Mutational variants of a nanobody against a HicB-like antitoxin

The target was a protein containing a HicB-like antitoxin domain, of the kind found in toxin-antitoxin systems. The site combined one face of a helix with neighbouring strands and loops. Every complex described here was modelled and every binding outcome predicted, not measured.

Target sequence: MKNYRFSVVIEKDRDGYFAFCPELQGCYTQGDTYEEALENVEDAISLHVKDILEAGEELPEVEFISLTSLEVAV

Starting nanobody sequence: EVQLVESGGGLVQPGGSLRLSCAASGFSFIVSTMSWVRQAPGKGLEWIGRIFIGKATKYNPSLKSLVTISRDNSKNTLYLQMNSLRAEDTATYYCARELTYQPREPMAFDIWGQGTTVTVSS

A model of the two together, with the target as the first chain:
Amino acid sequence: MKNYRFSVVIEKDRDGYFAFCPELQGCYTQGDTYEEALENVEDAISLHVKDILEAGEELPEVEFISLTSLEVAV
Amino acid sequence: EVQLVESGGGLVQPGGSLRLSCAASGFSFIVSTMSWVRQAPGKGLEWIGRIFIGKATKYNPSLKSLVTISRDNSKNTLYLQMNSLRAEDTATYYCARELTYQPREPMAFDIWGQGTTVTVSS
Repeated sequence: MKNYRFSVVIEKDRDGYFAFCPELQGCYTQGDTYEEALENVEDAISLHVKDILEAGEELPEVEFISLTSLEVAV
Repeated sequence: EVQLVESGGGLVQPGGSLRLSCAASGFSFIVSTMSWVRQAPGKGLEWIGRIFIGKATKYNPSLKSLVTISRDNSKNTLYLQMNSLRAEDTATYYCARELTYQPREPMAFDIWGQGTTVTVSS
């Protein structure tokens, strides 16, 4: 069994918590709590990785992911 | 060939229940976010709800108590359970695949089924 590490971004709005994995295209979900969204996206990542590996494909290679904030005047 | 095929429609009495199926082929169903959408005669499209990768779901608030969306990844099949059906639920019901990754955009669909017709009548 191999362990893989993936990034998760969680956003909260009025509809709840949205979670996605930027390394995996189309890998997103939601939850009513932070913990639920995290659990749901972990499951979504696992399913996505299994699908990639079963197709004989390579997982994405990403050296660096950064989140930063910018102030923009308009 | 990418296909979505709905089934399970038909005539049902008011207050009845119905389960619709959507068979998917030609793409990886397990990693697709799917929606149900309906269109009553002479009306526009109405989004019913969505199911994400895995089992998380989100519904149109006006329909939430009447519908349940589920999926069976081993059968590449999406389901819509409808309960307490009313005459206004008469419509053609479509399953659709969502375009990938659109956290801040309106939902968009790139693959549609042909639809299955549900008629709720005495």

Residues are numbered sequentially along each chain, not by an antibody convention. In the 122-residue starting binder, S28, I30 and V31 of CDR1 and I53 and A56 of CDR2 lay along the target helix, which presented N40, A44, L47, H48 and D51. Binder T33 and E98 hydrogen-bonded to target Y28, and binder F52 covered that strand from Y28 to Q30. Binder P103 rested on target F18, while binder K58 and R104 formed salt bridges with target D15 and E11, respectively. Each variant was made from the running best, initially this design.

V31→Y, compared with the running best, was predicted to reduce affinity sharply. The CDR1 valine had sat against target H48 and D51, but with tyrosine the binder could not be placed reliably. The rigid ring was probably too bulky to fit against the helix, and valine was kept.

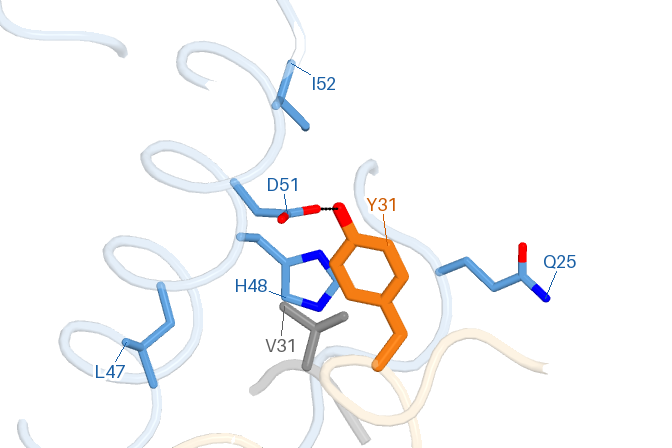
V31→Y, with the old side chain in gray, the new one in orange and target residues, including L47, H48, D51 and I52, in blue. In every panel, a dashed line is a polar contact in that particular model; the text goes by what most predictions agree on, which may be fewer bonds.

In CDR1, V31→R strengthened predicted binding. Arginine kept the contacts with target H48 and D51, reached target I52 and formed salt bridges with target D51 and E57. Binder I53 also came against target C27. A flexible chain ending in a positive charge appeared to suit this acidic end of the helix, and the variant became the running best.

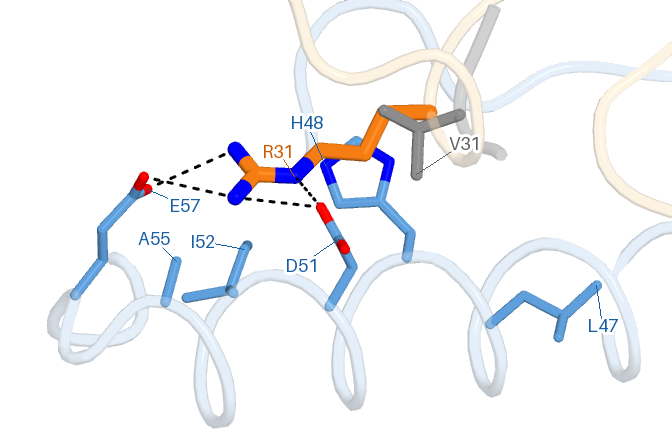
V31→R beside target H48, D51, I52 and E57.

The expectation from modelling was that R31→T would weaken binding. Threonine still met target H48 and D51, but the salt bridges and the contact with target I52 disappeared, as expected of a short, neutral residue. A salt bridge gained between binder K58 and target D15 apparently did not compensate, so R31 stayed.

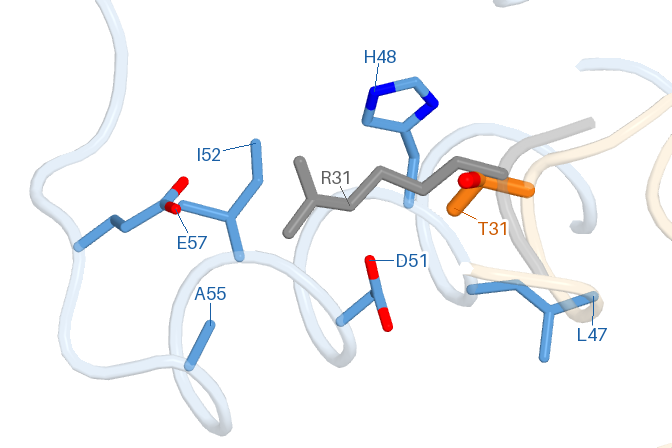
R31→T beside target H48, D51, I52 and E57.

The computed verdict on I53→F in the binder was much worse binding. The CDR2 isoleucine had nestled among target C27, A44 and L47, where strand meets helix. Phenylalanine yielded no dependable model of the complex, suggesting too little room for a ring, and was not adopted.

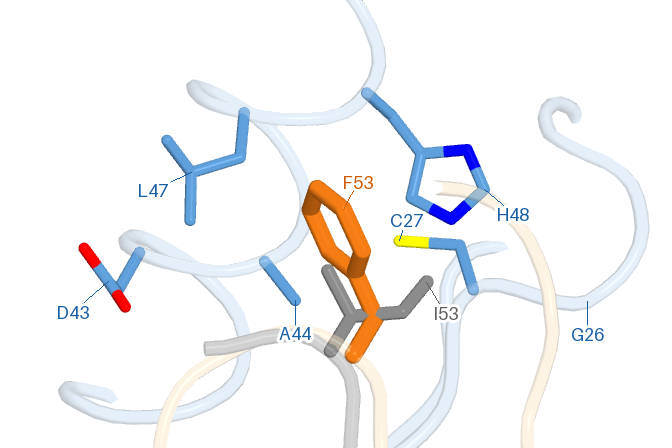
I53→F among target C27, A44, L47 and H48.

For E98→N, the predicted consequence was improved binding. The CDR3 glutamate had hydrogen-bonded to target Y28, which asparagine only grazed. However, that tyrosine gained a hydrogen bond from the binder L99 backbone and a contact with binder P103, and binder R104 settled against target F18, although binder I30 left target L47. The benefit may therefore have come from how the surrounding loop sat. N98 joined R31 in the running best.

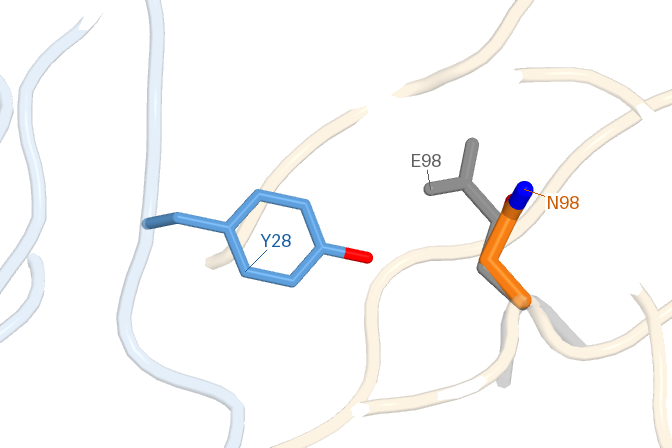
E98→N beside target Y28.

Relative to that design, L99→D was predicted to enhance affinity. The backbone hydrogen bond to target Y28 was lost, and aspartate itself had little contact with the target. Elsewhere, binder T33 hydrogen-bonded to target Y28, the binder T100 backbone bonded to target Q25, and binder I30 returned to target L47. The effect again seemed indirect, and D99 was carried forward with R31 and N98.

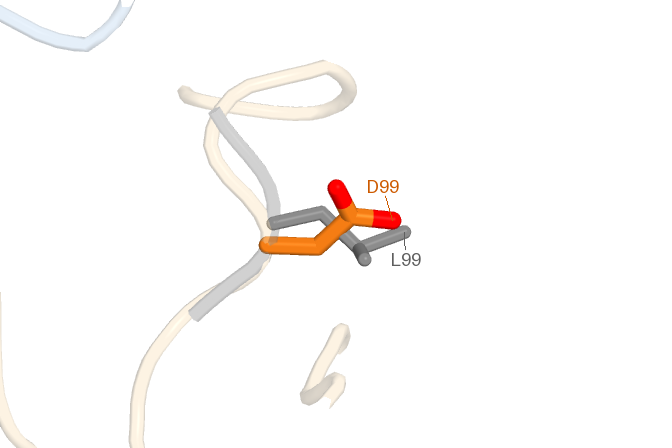
L99→D, with no target residue near enough to be drawn.

In CDR3, R104→N weakened modelled binding. Asparagine remained against target F18 but could not replace the salt bridge to target E11, and the hydrogen bond from binder T33 to target Y28 also went. Loss of the charge pair was the likeliest cause, and arginine was retained.

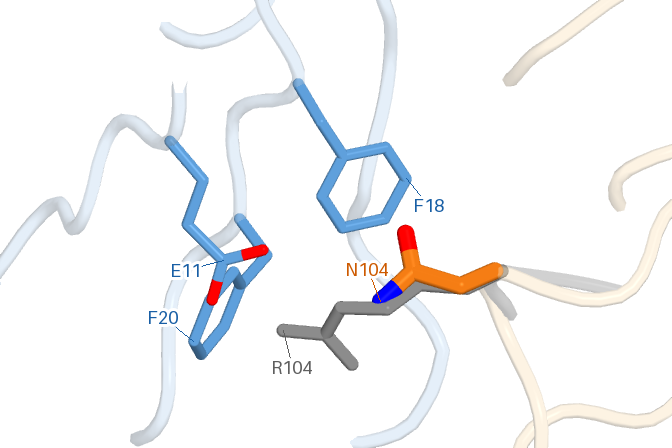
R104→N near target E11, F18 and F20.

Modelling suggested that I30→Y would greatly weaken binding. Isoleucine had lain across target L47 and D51, whereas the tyrosine variant had no trustworthy bound arrangement and was set aside. Crowding against the helix was a plausible reason, though there were no new contacts to inspect.

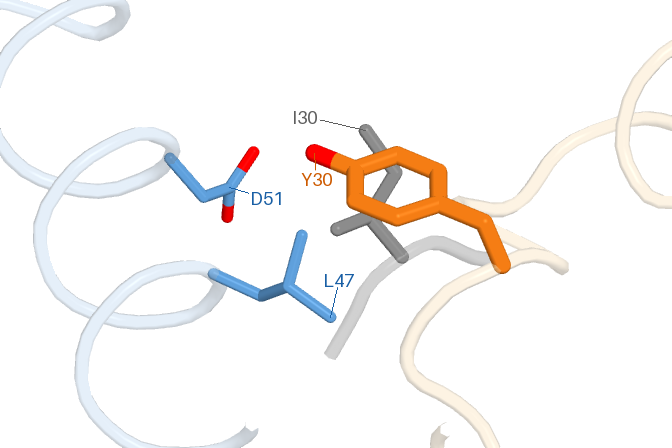
I30→Y beside target L47 and D51.

For I53→M in the binder, the predicted verdict was worse binding. Methionine kept target C27 and A44 but touched H48 in place of L47. Binder I30 also lost target L47, and binder T100 no longer rested against target Q25. Branched isoleucine seemed to fill this recess better than a longer, flexible chain, and it stayed.

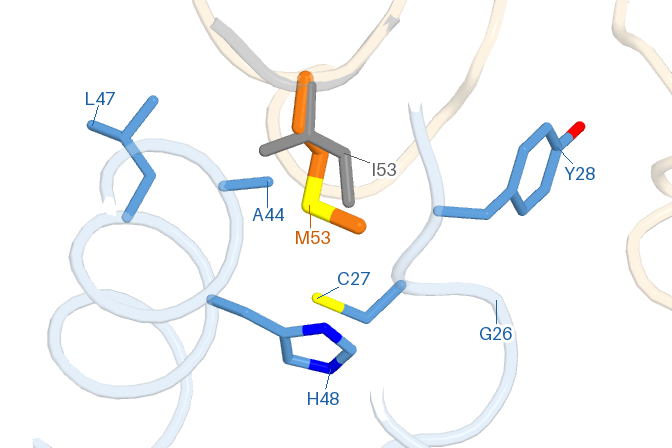
I53→M among target C27, A44, L47 and H48.

With R50→G, the computed consequence was that binding roughly held. The CDR2 arginine had only brushed target Y28 and Q30, and glycine made no persistent contact. Binder K58 exchanged its hydrogen bond to the target D15 backbone for a salt bridge with that residue and a hydrogen bond to target Q30. R50 thus appeared dispensable or readily compensated, but the running best was unchanged.

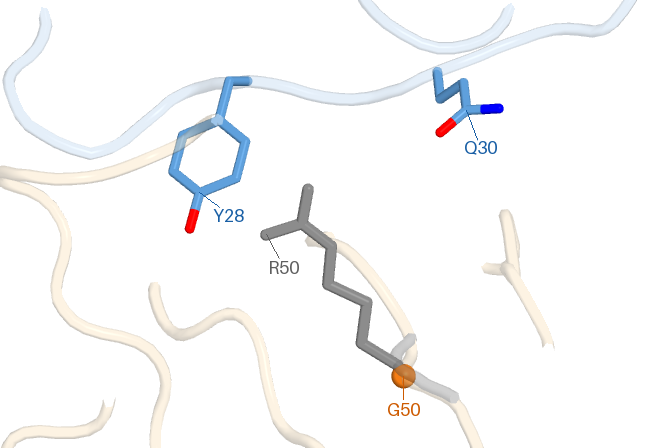
R50→G near target Y28 and Q30.

R31→I, set against the running best, was predicted to reduce affinity. Like valine and threonine, isoleucine met target H48 and D51 without reaching I52 or pairing with D51 and E57. Hydrophobic contact seemed no substitute for the reach and charge of arginine, which was kept.

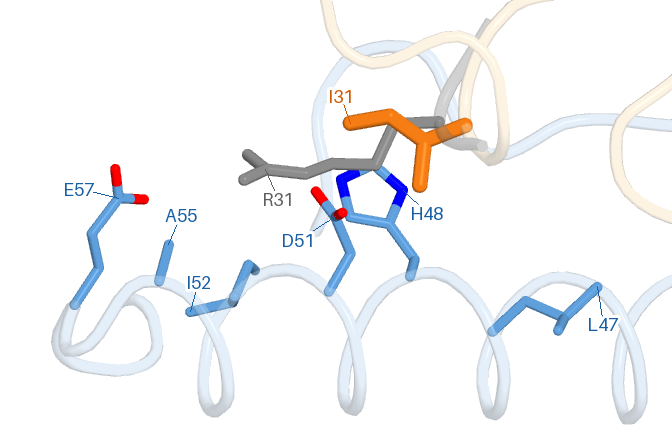
R31→I beside target H48, D51, I52 and E57.

The CDR3 mutation R104→P weakened predicted binding. Proline lay against target F18 and Y28 but gave up the salt bridge to E11. Nearby, binder Q102 met target F18 and the binder D99 backbone bonded to target Y28, while binder T33, K58 and T100 lost hydrogen bonds. The added aromatic contacts apparently did not offset these losses, and the mutation was dropped.

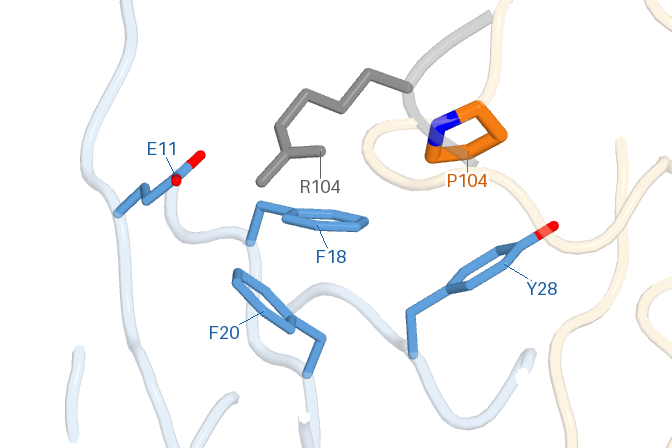
R104→P near target E11, F18, F20 and Y28.

The models indicated that F52→H would weaken binding. In CDR2, histidine covered target Y28, T29 and Q30 as phenylalanine had, and both it and binder R50 gained hydrogen bonds to Q30. However, binder T33 lost its hydrogen bond to target Y28, and binder T100 eased away from target Q25. The strand may favor a larger, less polar ring over added hydrogen bonding, and F52 remained.

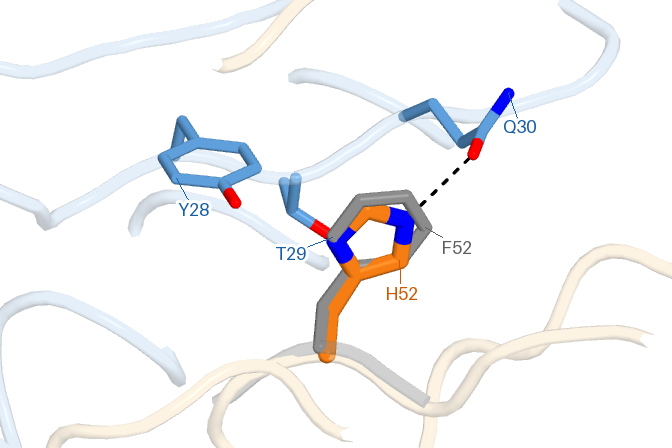
F52→H over target Y28, T29 and Q30.

The computed verdict on I30→V was essentially steady binding. Valine touched target L47 and D51 just as isoleucine had, and no other contact changed. The extra carbon of isoleucine seemed to matter little, and the running best stayed as it was.

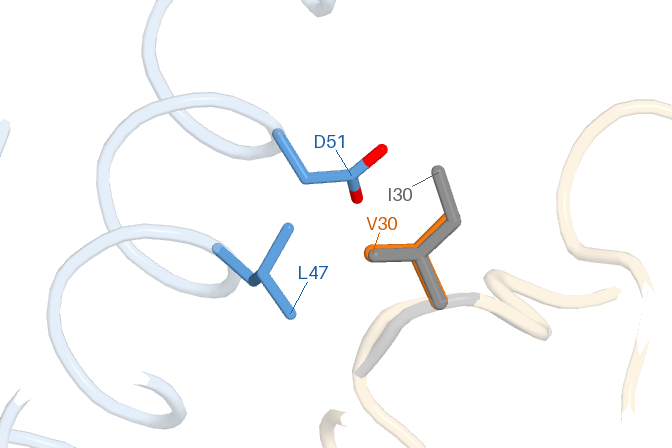
I30→V beside target L47 and D51.

For I53→F, now in the presence of N98 and D99, the predicted consequence was far weaker binding. Isoleucine had fitted against target C27, A44 and L47, and phenylalanine again left the binder without a reliable placement. The CDR3 mutations had apparently made no room for a ring here, so I53 was kept.

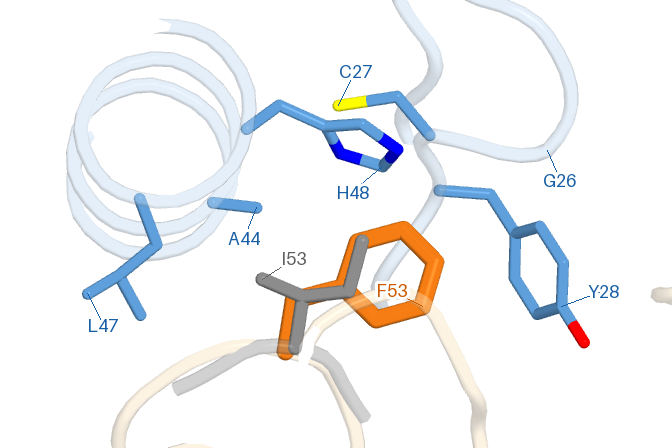
I53→F among target C27, Y28, A44 and L47.

R104→K, compared with the running best, was predicted to leave affinity about the same. Lysine preserved both the salt bridge to target E11 and the contact with F18, although binder T100 sat less closely against target Q25. Alongside the asparagine and proline variants, this suggested that a long, positively charged side chain mattered more than arginine specifically. R104 was retained.

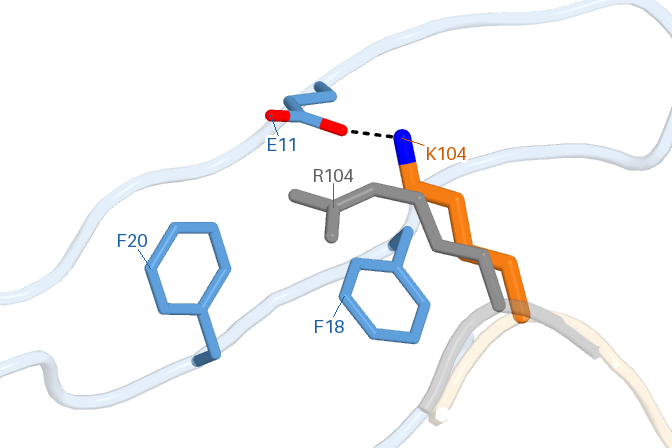
R104→K near target E11, F18 and F20.

The best design overall was V31→R/E98→N/L99→D. It was predicted to bind far better than the starting nanobody, and its interface was modelled with confidence.

Final sequence: EVQLVESGGGLVQPGGSLRLSCAASGFSFIRSTMSWVRQAPGKGLEWIGRIFIGKATKYNPSLKSLVTISRDNSKNTLYLQMNSLRAEDTATYYCARNDTYQPREPMAFDIWGQGTTVTVSS

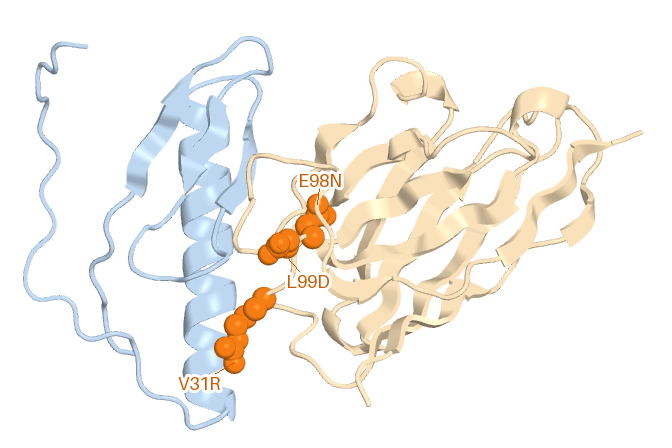
The whole final complex, with the target in pale blue, the binder in pale orange and the side chains of V31→R/E98→N/L99→D as orange spheres.

Taken together, the predictions favored a snug hydrophobic centre flanked by long, positively charged side chains. Arginine at binder position 31 paired with target D51 and E57, and arginine or lysine at 104 paired with target E11. Between them, the preferred binder residues were isoleucine at 53 against target C27, A44 and L47, isoleucine or valine at 30 on the helix, and phenylalanine at 52 over the target Y28 strand. Asparagine at 98 and aspartate at 99 were also favored, probably because they helped neighbouring residues meet target F18, Q25 and Y28, whereas binder position 50 seemed to contribute little. The predictions argued against neutral replacements at 31 or 104, histidine at 52 and methionine at 53, and most strongly against bulky aromatic rings at 30, 31 or 53.